A protein surface that mixes nonpolar side chains with charged ones poses a double problem: a binder has to shield the oily groups from water while leaving each nearby charge either solvated or paired. The site considered here, on glia maturation factor from Amniota, is such a surface, assembled from helix, strand and loop residues. Every structure and binding outcome described below is a computational prediction, not a measurement.

Target sequence: MSDSLVVCEVDPELKEKLRKFRFRKETDNAAIIMKVDKDRQMVVLEEEFQNISPDELKMELPERQPRFVVYSYKYVHDDGRVSYPLCFIFSSPVGCKPEQQMMYAGSKNRLVQTAELTKVFEIRTTDDLTEAWLQEKLAFFR

Starting sequence of the 75-residue minibinder: GEELRRAISITEEIMDTGIRIFFKLVDILQALKEQGASKERIEFVQRLLRFVRRTLLSQQPIVDELEKMLEKENQ

The predicted pose of the binder on its target:
């Protein structure tokens, strides 16, 4: 049992948004920012973005609060092949209240499973979210 | 001033280390459950999670008090 670990459920509306996002046909960069609603003990949609670069996405993340992100990124491989990997990013900035960080950490795996994603990354400052960083992470997945 | 900012910074770094341990333990617990590990092993990790959580929560009032002291100095 989860004696010291709070595991938030995924809001049904967010679950449907994640499903649609996974099957999107558009070729631009797009993102979903999600947050934990403490009162409801749920992970909920905060905001959706279309046509958003990594640097722009960085600016939408709070510097002192955790967030979950799903990001569809247009990735051009060394051989010219184009793919649209779906990236799960856990933003947990240093200095956030530990209760918040623990609540997010406890809820991460349920959310990742609900979103059916395998590329899971963590940042400890919003400044880490750059195109160079993302390209480096995605290069390991070939 | 400077001493308070330094104390706050050092305390936050210590707490960040504890948070990183907490994150790792959560991932370990998930892996043990997926592997069908024994009840004893799962309970041990759960006890470690409780200990780390308690330690982190006990440190937060110290940070809060240091921040209050810094705010009074800036007024």
């Amino acid at each position: 049992m989860s004696d010291s670990l709070v595991v938030c459920e995924v809001d049904p509306e967010l679950k449907e948004k994640l499903r649609k996002f996974r099957f999107r046909k558009e070729t631009d960069n797009a993102a979903i920012i999600m947050k934990v609603d403490k009162d409801r003990q749920m992970v909920v949609l905060e905001e959706e973005f279309q046509n958003i670069s990594p640097d722009e996405l960085k600016m939408e993340l709070p510097e002192r609060q955790p967030r979950f992100v799903v990001y569809s990124y247009k990735y051009v491989h060394d051989d010219g092949r184009v793919s649209y990997p779906l990236c799960f990013i856990f933003s947990s900035p240093v200095g956030c209240k530990p209760e918040q960080q623990m609540m997010y950490a406890g809820s991460k795996n349920r959310l990742v499973q609900t979103a059916e994603l395998t590329k899971v990354f963590e940042i400890r400052t919003t400044d880490d979210l750059t195109e160079a960083w993302l390209q480096e992470k995605l290069a390991f997945f070939r | 001033g400077e001493e308070l900012r330094r104390a706050i910074s050092i305390t936050e770094e210590i707490m960040d280390t504890g948070i990183r341990i907490f994150f790792k333990l959560v991932d370990i617990l998930q892996a043990l459950k997926e592997q069908g590990a024994s009840k004893e092993r799962i309970e041990f990790v759960q006890r470690l999670l409780r200990f780390v959580r308690r330690t982190l929560l006990s440190q937060q009032p110290i940070v809060d008090e240091l921040e209050k002291m810094l705010e009074k100095e800036n007024q």

The binder meets the target with two helices. Its positions 15 to 34 belong to the first helix, and positions 46 to 64 to the second. Each trial makes two replacements in the incumbent, the best design so far, and is judged against it.

After F23Y and L57V, is the binder predicted to attach better than before? No, it attaches far less well, and the starting design stays. The binder's Phe23 lies against target Phe90, Ser92, Gln101, Ala105 and Glu122. Tyrosine adds hydrogen bonds to target Ser92 and Arg124 but gives up Gln101. On the second helix, Leu57 meets target Glu99 and Met102, whereas the shorter valine only grazes Met102. Lost packing may outweigh the new bonds, though either replacement could be responsible.

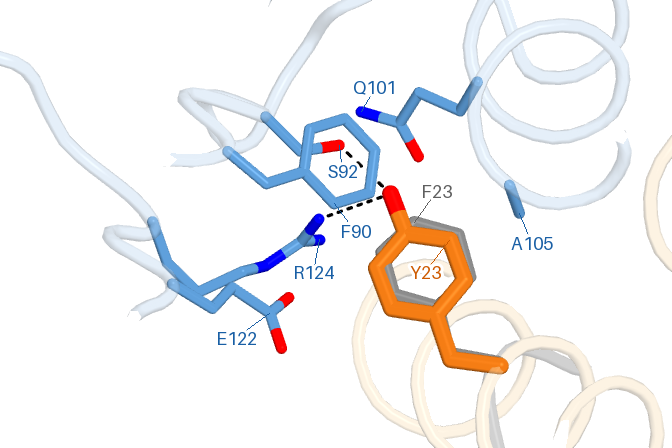
F23Y is shown with the old side chain gray, the new one orange, and target Phe90, Ser92, Gln101, Ala105, Glu122 and Arg124 blue. These views use one predicted model apiece and draw its polar contacts as dashes; the discussion ignores those that don't recur across predictions.

Does predicted binding survive F22Y and Q60D intact? Yes, and it improves, so both replacements enter the incumbent. The binder's Tyr22 keeps the ring contacts with target Leu5, Met102 and Ala105 and adds a hydrogen bond to the backbone of target Ser4. Binder Asp60 rests on target Pro98, as glutamine does, and also forms a salt bridge with target Lys97. Each adds a polar interaction without sacrificing packing, a plausible source of the gain, but their shares cannot be separated.

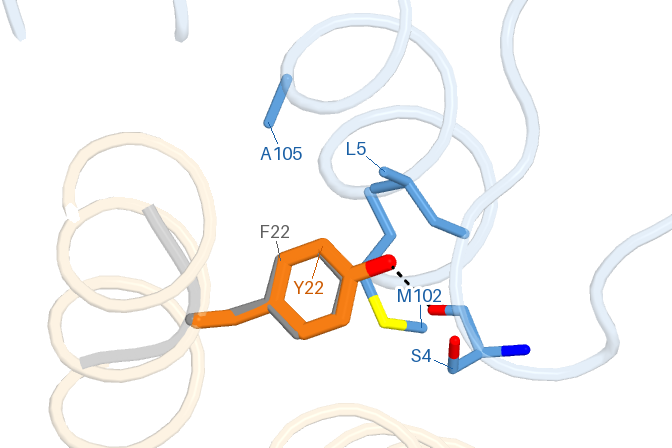
F22Y is shown beside target Ser4, Leu5, Met102 and Ala105.

With R20L and R53L, would the binder be expected to hold the target more firmly? No, far less firmly. Leucine at binder position 20 replaces a like-charge approach to target Arg124 with packing. At position 53, it keeps target Met102 but loses arginine's contact with Ser4 and hydrogen bond to the Asp3 backbone. Binder Ile19 also leaves target Pro98, and binder Leu57 leaves Glu99 and Met102, suggesting a wider disturbance of the fit.

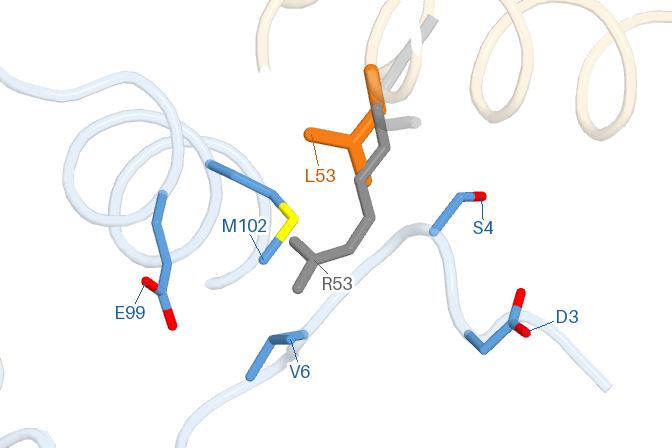
R53L is shown with target Asp3, Ser4, Glu99 and Met102.

Would you agree that the F23V and R53Q variant is a better predicted binder than the incumbent? You should disagree, as it is predicted to bind worse. Valine at binder position 23 only skims the patch that the ring covers, and binder Gln53 retains target Met102 alone. New contacts elsewhere, including a salt bridge from binder Glu12 to target Arg64, apparently fail to compensate.

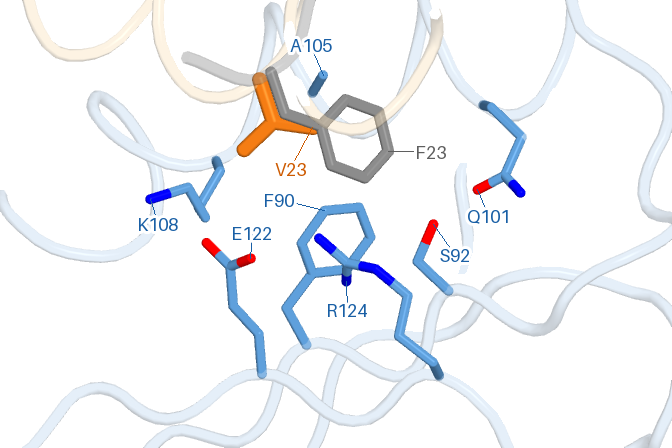
F23V is shown among target Phe90, Ser92, Gln101, Ala105 and Glu122.

In the model, do R50H and R53A tighten or loosen the complex? Neither, as it is about unchanged, and the incumbent stays. The binder's His50 keeps target Ser4 but loses Asp3. Its Ala53 still touches target Ser4 and Met102, without the hydrogen bond to Asp3, and its Tyr22 slips off target Leu5. Neither arginine therefore seems essential.

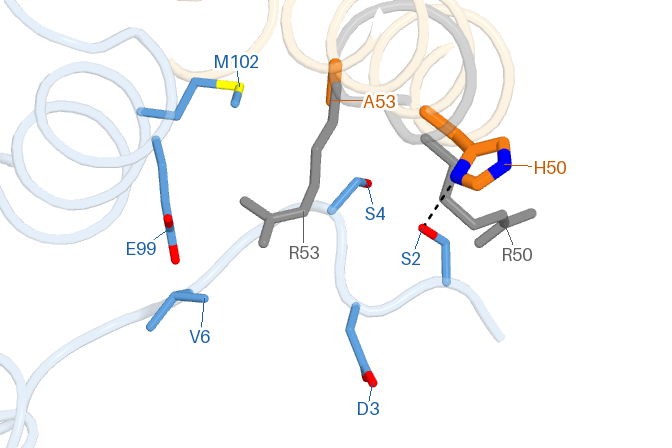
R50H and R53A are shown near target Asp3, Ser4 and Met102.

Is the binder predicted to attach better after Y22R and L29F? No, it attaches far less well. In the incumbent, Tyr22 lies against target Leu5, Met102 and Ala105, while Leu29 just brushes Leu5. The variant cannot be placed reliably on the target, so its contacts are unknown. A charged arginine is probably ill suited to the nonpolar surroundings of position 22, though the added bulk at 29 may also matter.

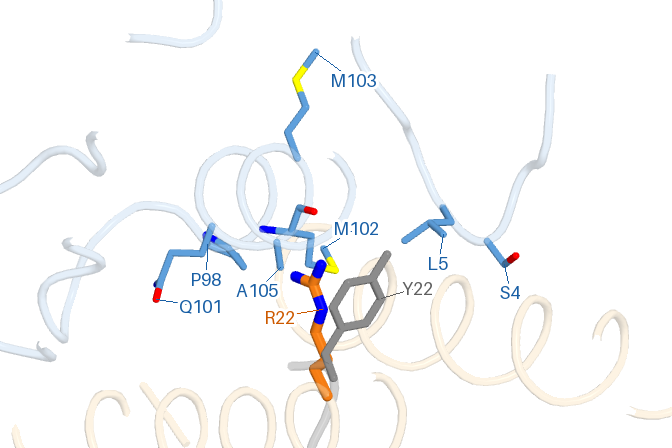
Y22R is laid onto the earlier design's pose, beside target Ser4, Leu5, Met102 and Ala105.

Does modelled binding come through D16E and I19S intact? No, it weakens greatly. The binder's Glu16 preserves aspartate's contact with target Val94 and salt bridge to Arg124. Its Ile19, however, sits against target Pro98 and Gln101, and serine offers only a hydrogen bond to Gln101. Binder Tyr22 also loses target Leu5. The missing nonpolar bulk at 19 is the likelier cause.

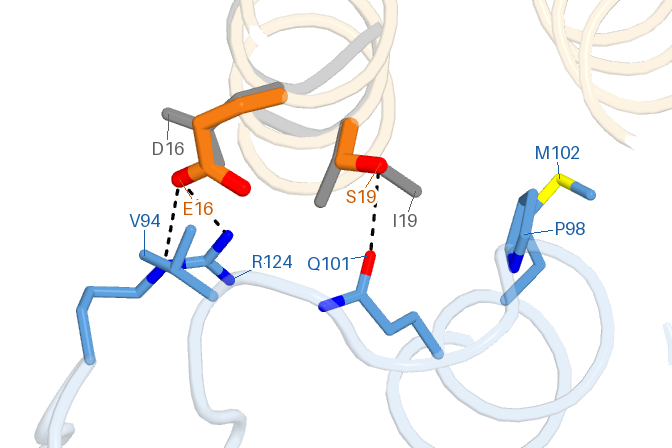
D16E and I19S are shown with target Val94, Pro98, Gln101 and Arg124.

If it carried R20Q and R53Y, would the modelled binder hold on more firmly? No, about as firmly as before, and neither replacement is kept. Binder Gln20 removes a positive charge beside target Arg124. Binder Tyr53 lies along target Asp3, Ser4 and Met102 without arginine's backbone hydrogen bond. Meanwhile, binder Tyr22 and Leu57 lose target Leu5 and Glu99, respectively, so small gains and losses may cancel.

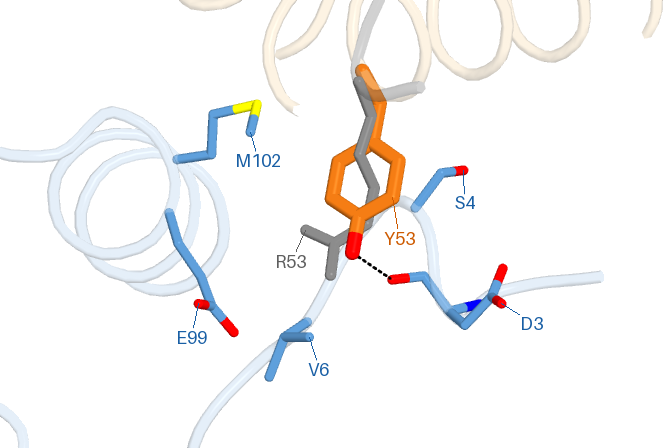
R53Y is shown beside target Asp3, Ser4, Glu99 and Met102.

Is it fair to claim that I19P and R50H give a better predicted binder? No, the variant is predicted to bind far worse. The binder's Pro19 keeps target Gln101 but loses Pro98, as do its Met15 and Asp60. Asp60 also loses its bridge to target Lys97 and approaches the like-charged Glu99. Binder His50 touches only target Ser4, just as when it was tolerated earlier. Suspicion thus falls on proline, which lacks the backbone hydrogen needed for regular helical bonding.

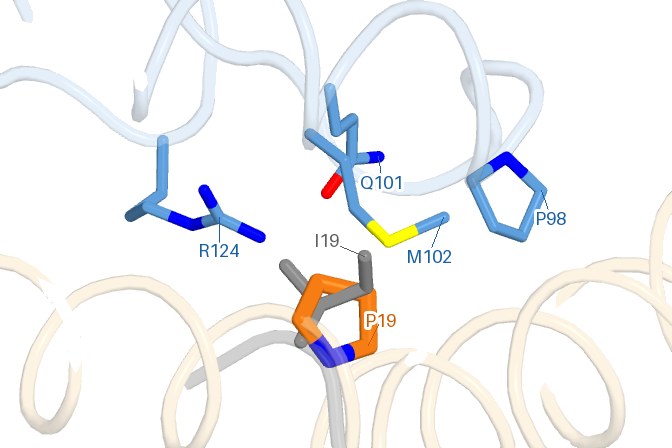
I19P is shown with target Pro98, Gln101, Met102 and Arg124.

Do F23N and R50N tighten or loosen the computed complex? They loosen it. Small, polar Asn23 on the binder makes only glancing contact with the patch around target Phe90 and Ala105. Binder Asn50 hydrogen-bonds to target Ser2 and Ser4, but Tyr22 loses target Leu5 and Arg53 loses its bond to target Asp3. Added polar contacts appear to be a poor trade for the ring's packing.

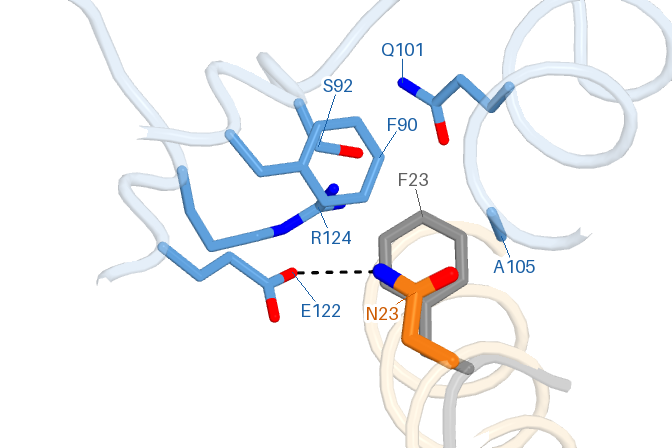
F23N is shown among target Phe90, Ser92, Ala105 and Glu122.

After R20L and D27L, is the binder expected to attach better? No, it attaches less well. Binder Leu20 again leans on target Arg124. Binder Asp27 pairs with target Lys108, whereas leucine cannot form that salt bridge and scarcely reaches Lys108 or Asn109. The binder's Tyr22 also loses target Leu5. The broken charge pair is a plausible cost, but R20L has now appeared in two setbacks and may contribute.

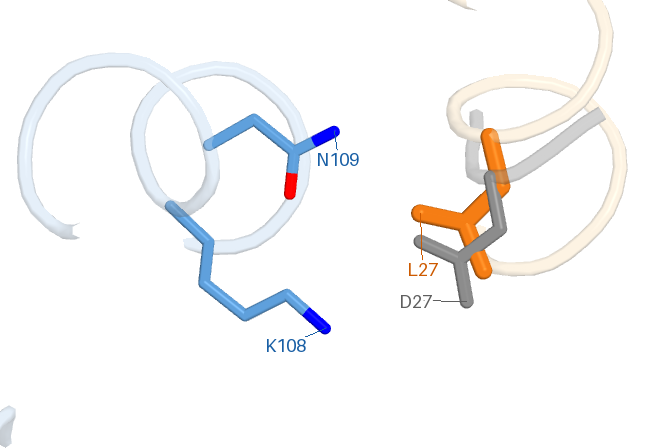
D27L is shown beside target Lys108 and Asn109.

Does predicted binding stay intact under Y22F and D27T? No, it weakens. Binder Phe22 keeps the ring contacts but has no hydroxyl for the backbone of target Ser4. Binder Thr27 loses the bridge to target Lys108 and finds no lasting partner. Binder Gln30 gains a hydrogen bond to target Asn109, while Arg53 loses its bond to target Asp3. Either replacement, or both, could explain the decline.

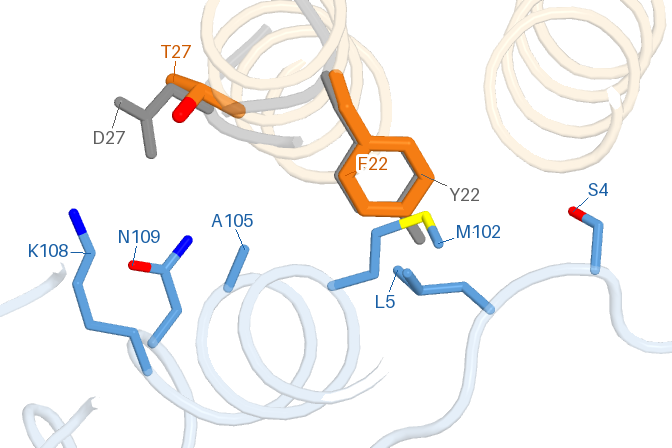
Y22F and D27T are shown with target Ser4, Leu5, Met102, Lys108 and Asn109.

Would F23L and L56F give the binder a firmer predicted hold? No, a far weaker one. Binder Leu23 keeps target Phe90 and Ala105 but misses Ser92 and Gln101. Binder Leu56 rests on target Met102, yet the larger phenylalanine makes no consistent contact. The binder's Tyr22 and Arg53 also lose their links to target Ser4. Both replacements are nonpolar, which suggests that shape matters as well as oiliness.

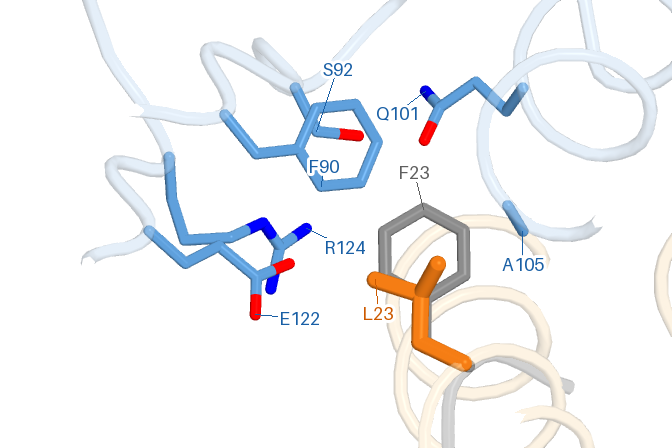
F23L is shown among target Phe90, Ser92, Gln101 and Ala105.

Would you agree that I19Q and L57W improve on the incumbent's predicted binding? You should disagree, as it is far worse. The incumbent's Ile19 covers target Pro98 and Gln101, and its Leu57 covers Glu99 and Met102. No trustworthy arrangement emerges for the variant, so new contacts cannot explain the result. Polarity at 19 and excess bulk at 57 are both possible causes.

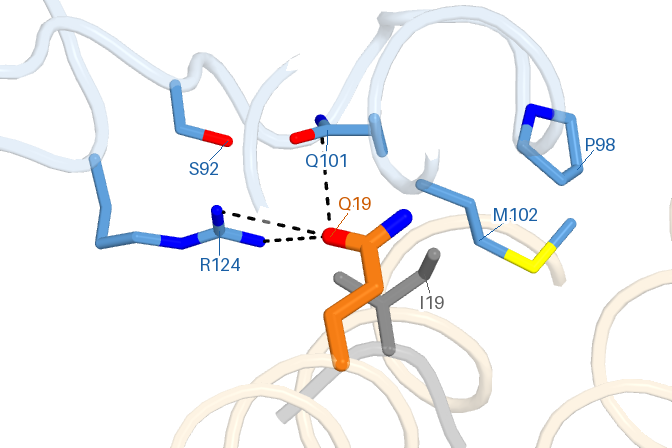
I19Q is shown with target Ser92, Pro98, Gln101 and Met102.

In the model, is the complex tighter or looser with M15E and R20E? It is much looser. Binder Glu20 forms a salt bridge with target Arg124, but binder Asp16 loses its own, so one bridge merely replaces another. Binder Glu15 still touches target Pro98, putting a charge where methionine offers a nonpolar surface, which may be costly. Binder Arg50 also loses target Ser4, and Arg53 its bond to target Asp3.

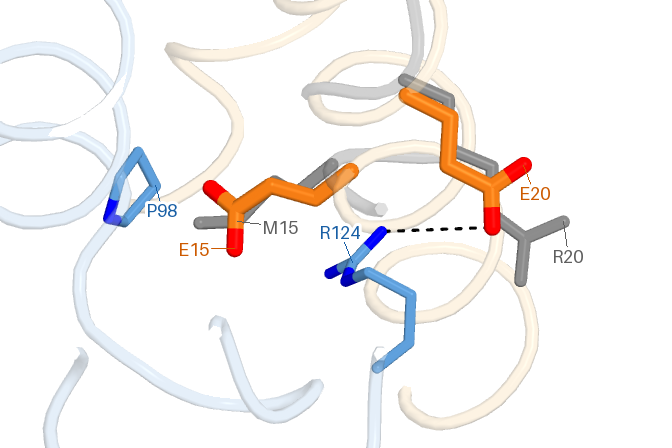
M15E and R20E are shown beside target Pro98 and Arg124.

Does the modelled binder attach better after E34D and R53Y? No, about as before, so the incumbent stays. Neither acid at binder position 34 engages the target steadily. Binder Tyr53 meets target Asp3, Ser4 and Met102, this time keeping the backbone hydrogen bond. Target Leu5 gains binder Leu49 but loses Tyr22, and target Glu99 loses binder Leu57. Tyrosine again looks like an adequate substitute at 53.

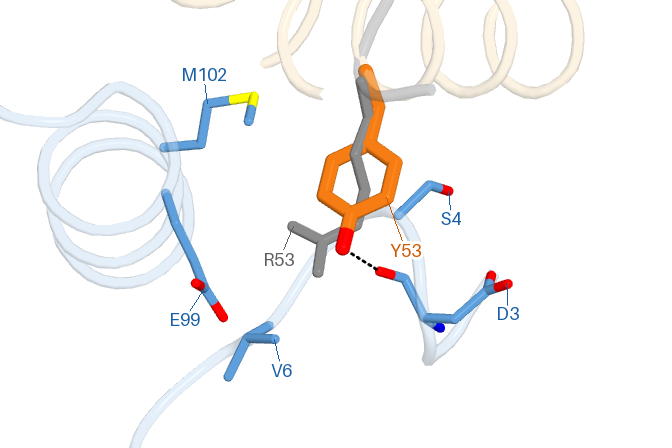
R53Y is shown near target Asp3, Ser4, Val6 and Met102.

Does computed binding survive Y22T and F23N intact? No, it weakens sharply. Binder Thr22 hardly reaches target Leu5, Met102 and Ala105, and binder Asn23 exchanges broad packing for hydrogen bonds to target Ser92 and Glu122. The binder's Ile19, Val26 and Arg50 lose contacts too. The neighboring rings probably form a core that small polar side chains cannot fill.

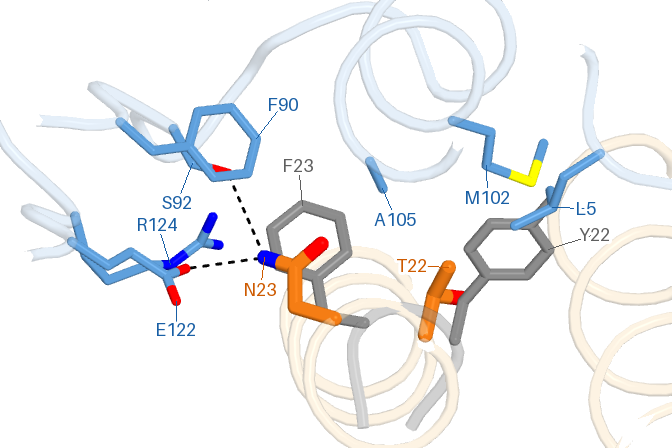
Y22T and F23N are shown with target Leu5, Phe90, Ser92, Met102, Ala105 and Glu122.

With D16E and R20Q, would the binder be expected to hold the target more firmly? Yes, more firmly, and this variant becomes the incumbent. Binder Glu16 keeps target Val94 and the bridge to Arg124, while neutral Gln20 makes no regular contact and removes the like charge near that arginine. Binder Gln46 picks up target Met1, and Arg53 loses its bond to target Asp3. Relieving repulsion while preserving the bridge may explain the gain, though neither replacement is tested alone.

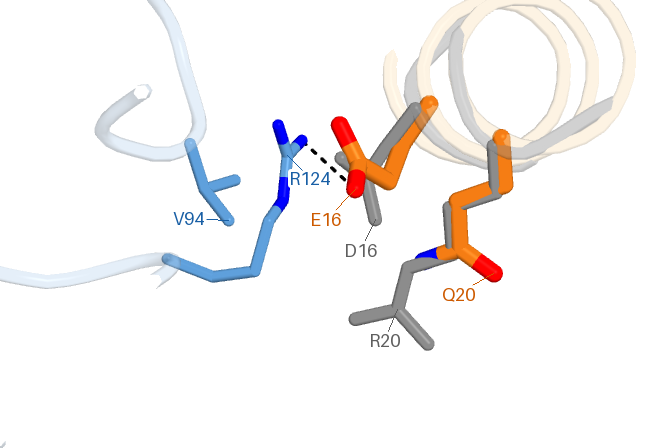
D16E and R20Q are shown beside target Val94 and Arg124.

Is it fair to call the T17I and L56N variant a better predicted binder than the incumbent? No, it is predicted to bind worse and is set aside. Binder position 17 has no persistent target contact with either side chain. Binder Leu56 lies against target Met102, whereas asparagine only brushes Pro98 and Met102. Losing that nonpolar contact is the more direct explanation, although an indirect effect of Ile17 remains possible.

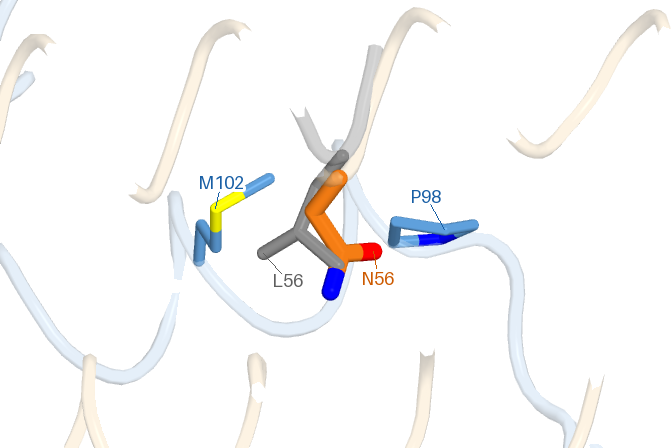
L56N is shown beside target Pro98 and Met102.

The best design overall carries D16E, R20Q, F22Y and Q60D. It is predicted to bind better than the starting design, and its interface is modelled with confidence.

Final sequence: GEELRRAISITEEIMETGIQIYFKLVDILQALKEQGASKERIEFVQRLLRFVRRTLLSQDPIVDELEKMLEKENQ

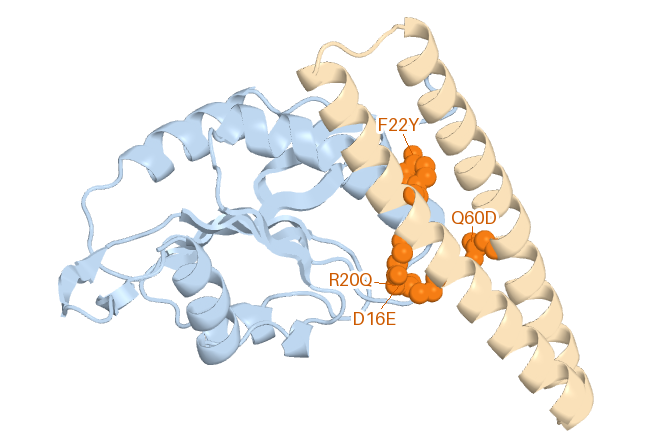
The whole final complex is shown with the target pale blue, the binder pale orange, and the side chains that differ from the start as orange spheres.

The predictions favor a binder built around two aromatic side chains: Tyr22, which covers target Leu5, Met102 and Ala105 and bonds to the Ser4 backbone, and Phe23, which spans the patch around target Phe90. Around them, the preference is for medium-sized nonpolar residues, with binder Met15 and Ile19 on target Pro98 and binder Leu56 and Leu57 on target Met102. Because replacements come in pairs, these individual preferences are inferences.

At the rim, the predictions favor acids facing the target's positive charges: binder Glu16 with target Arg124, Asp27 with Lys108, and Asp60 and Asp64 with Lys97. Neutral glutamine suits binder position 20 alongside Glu16. Positions 50 and 53 are more permissive, accepting histidine at 50 and alanine or tyrosine at 53. The models argue against shrinking the rings, placing polar residues or proline at the nonpolar positions, enlarging 56 or 57 to an aromatic, putting leucine or glutamate at 20, and gaining hydrogen bonds at the expense of close packing.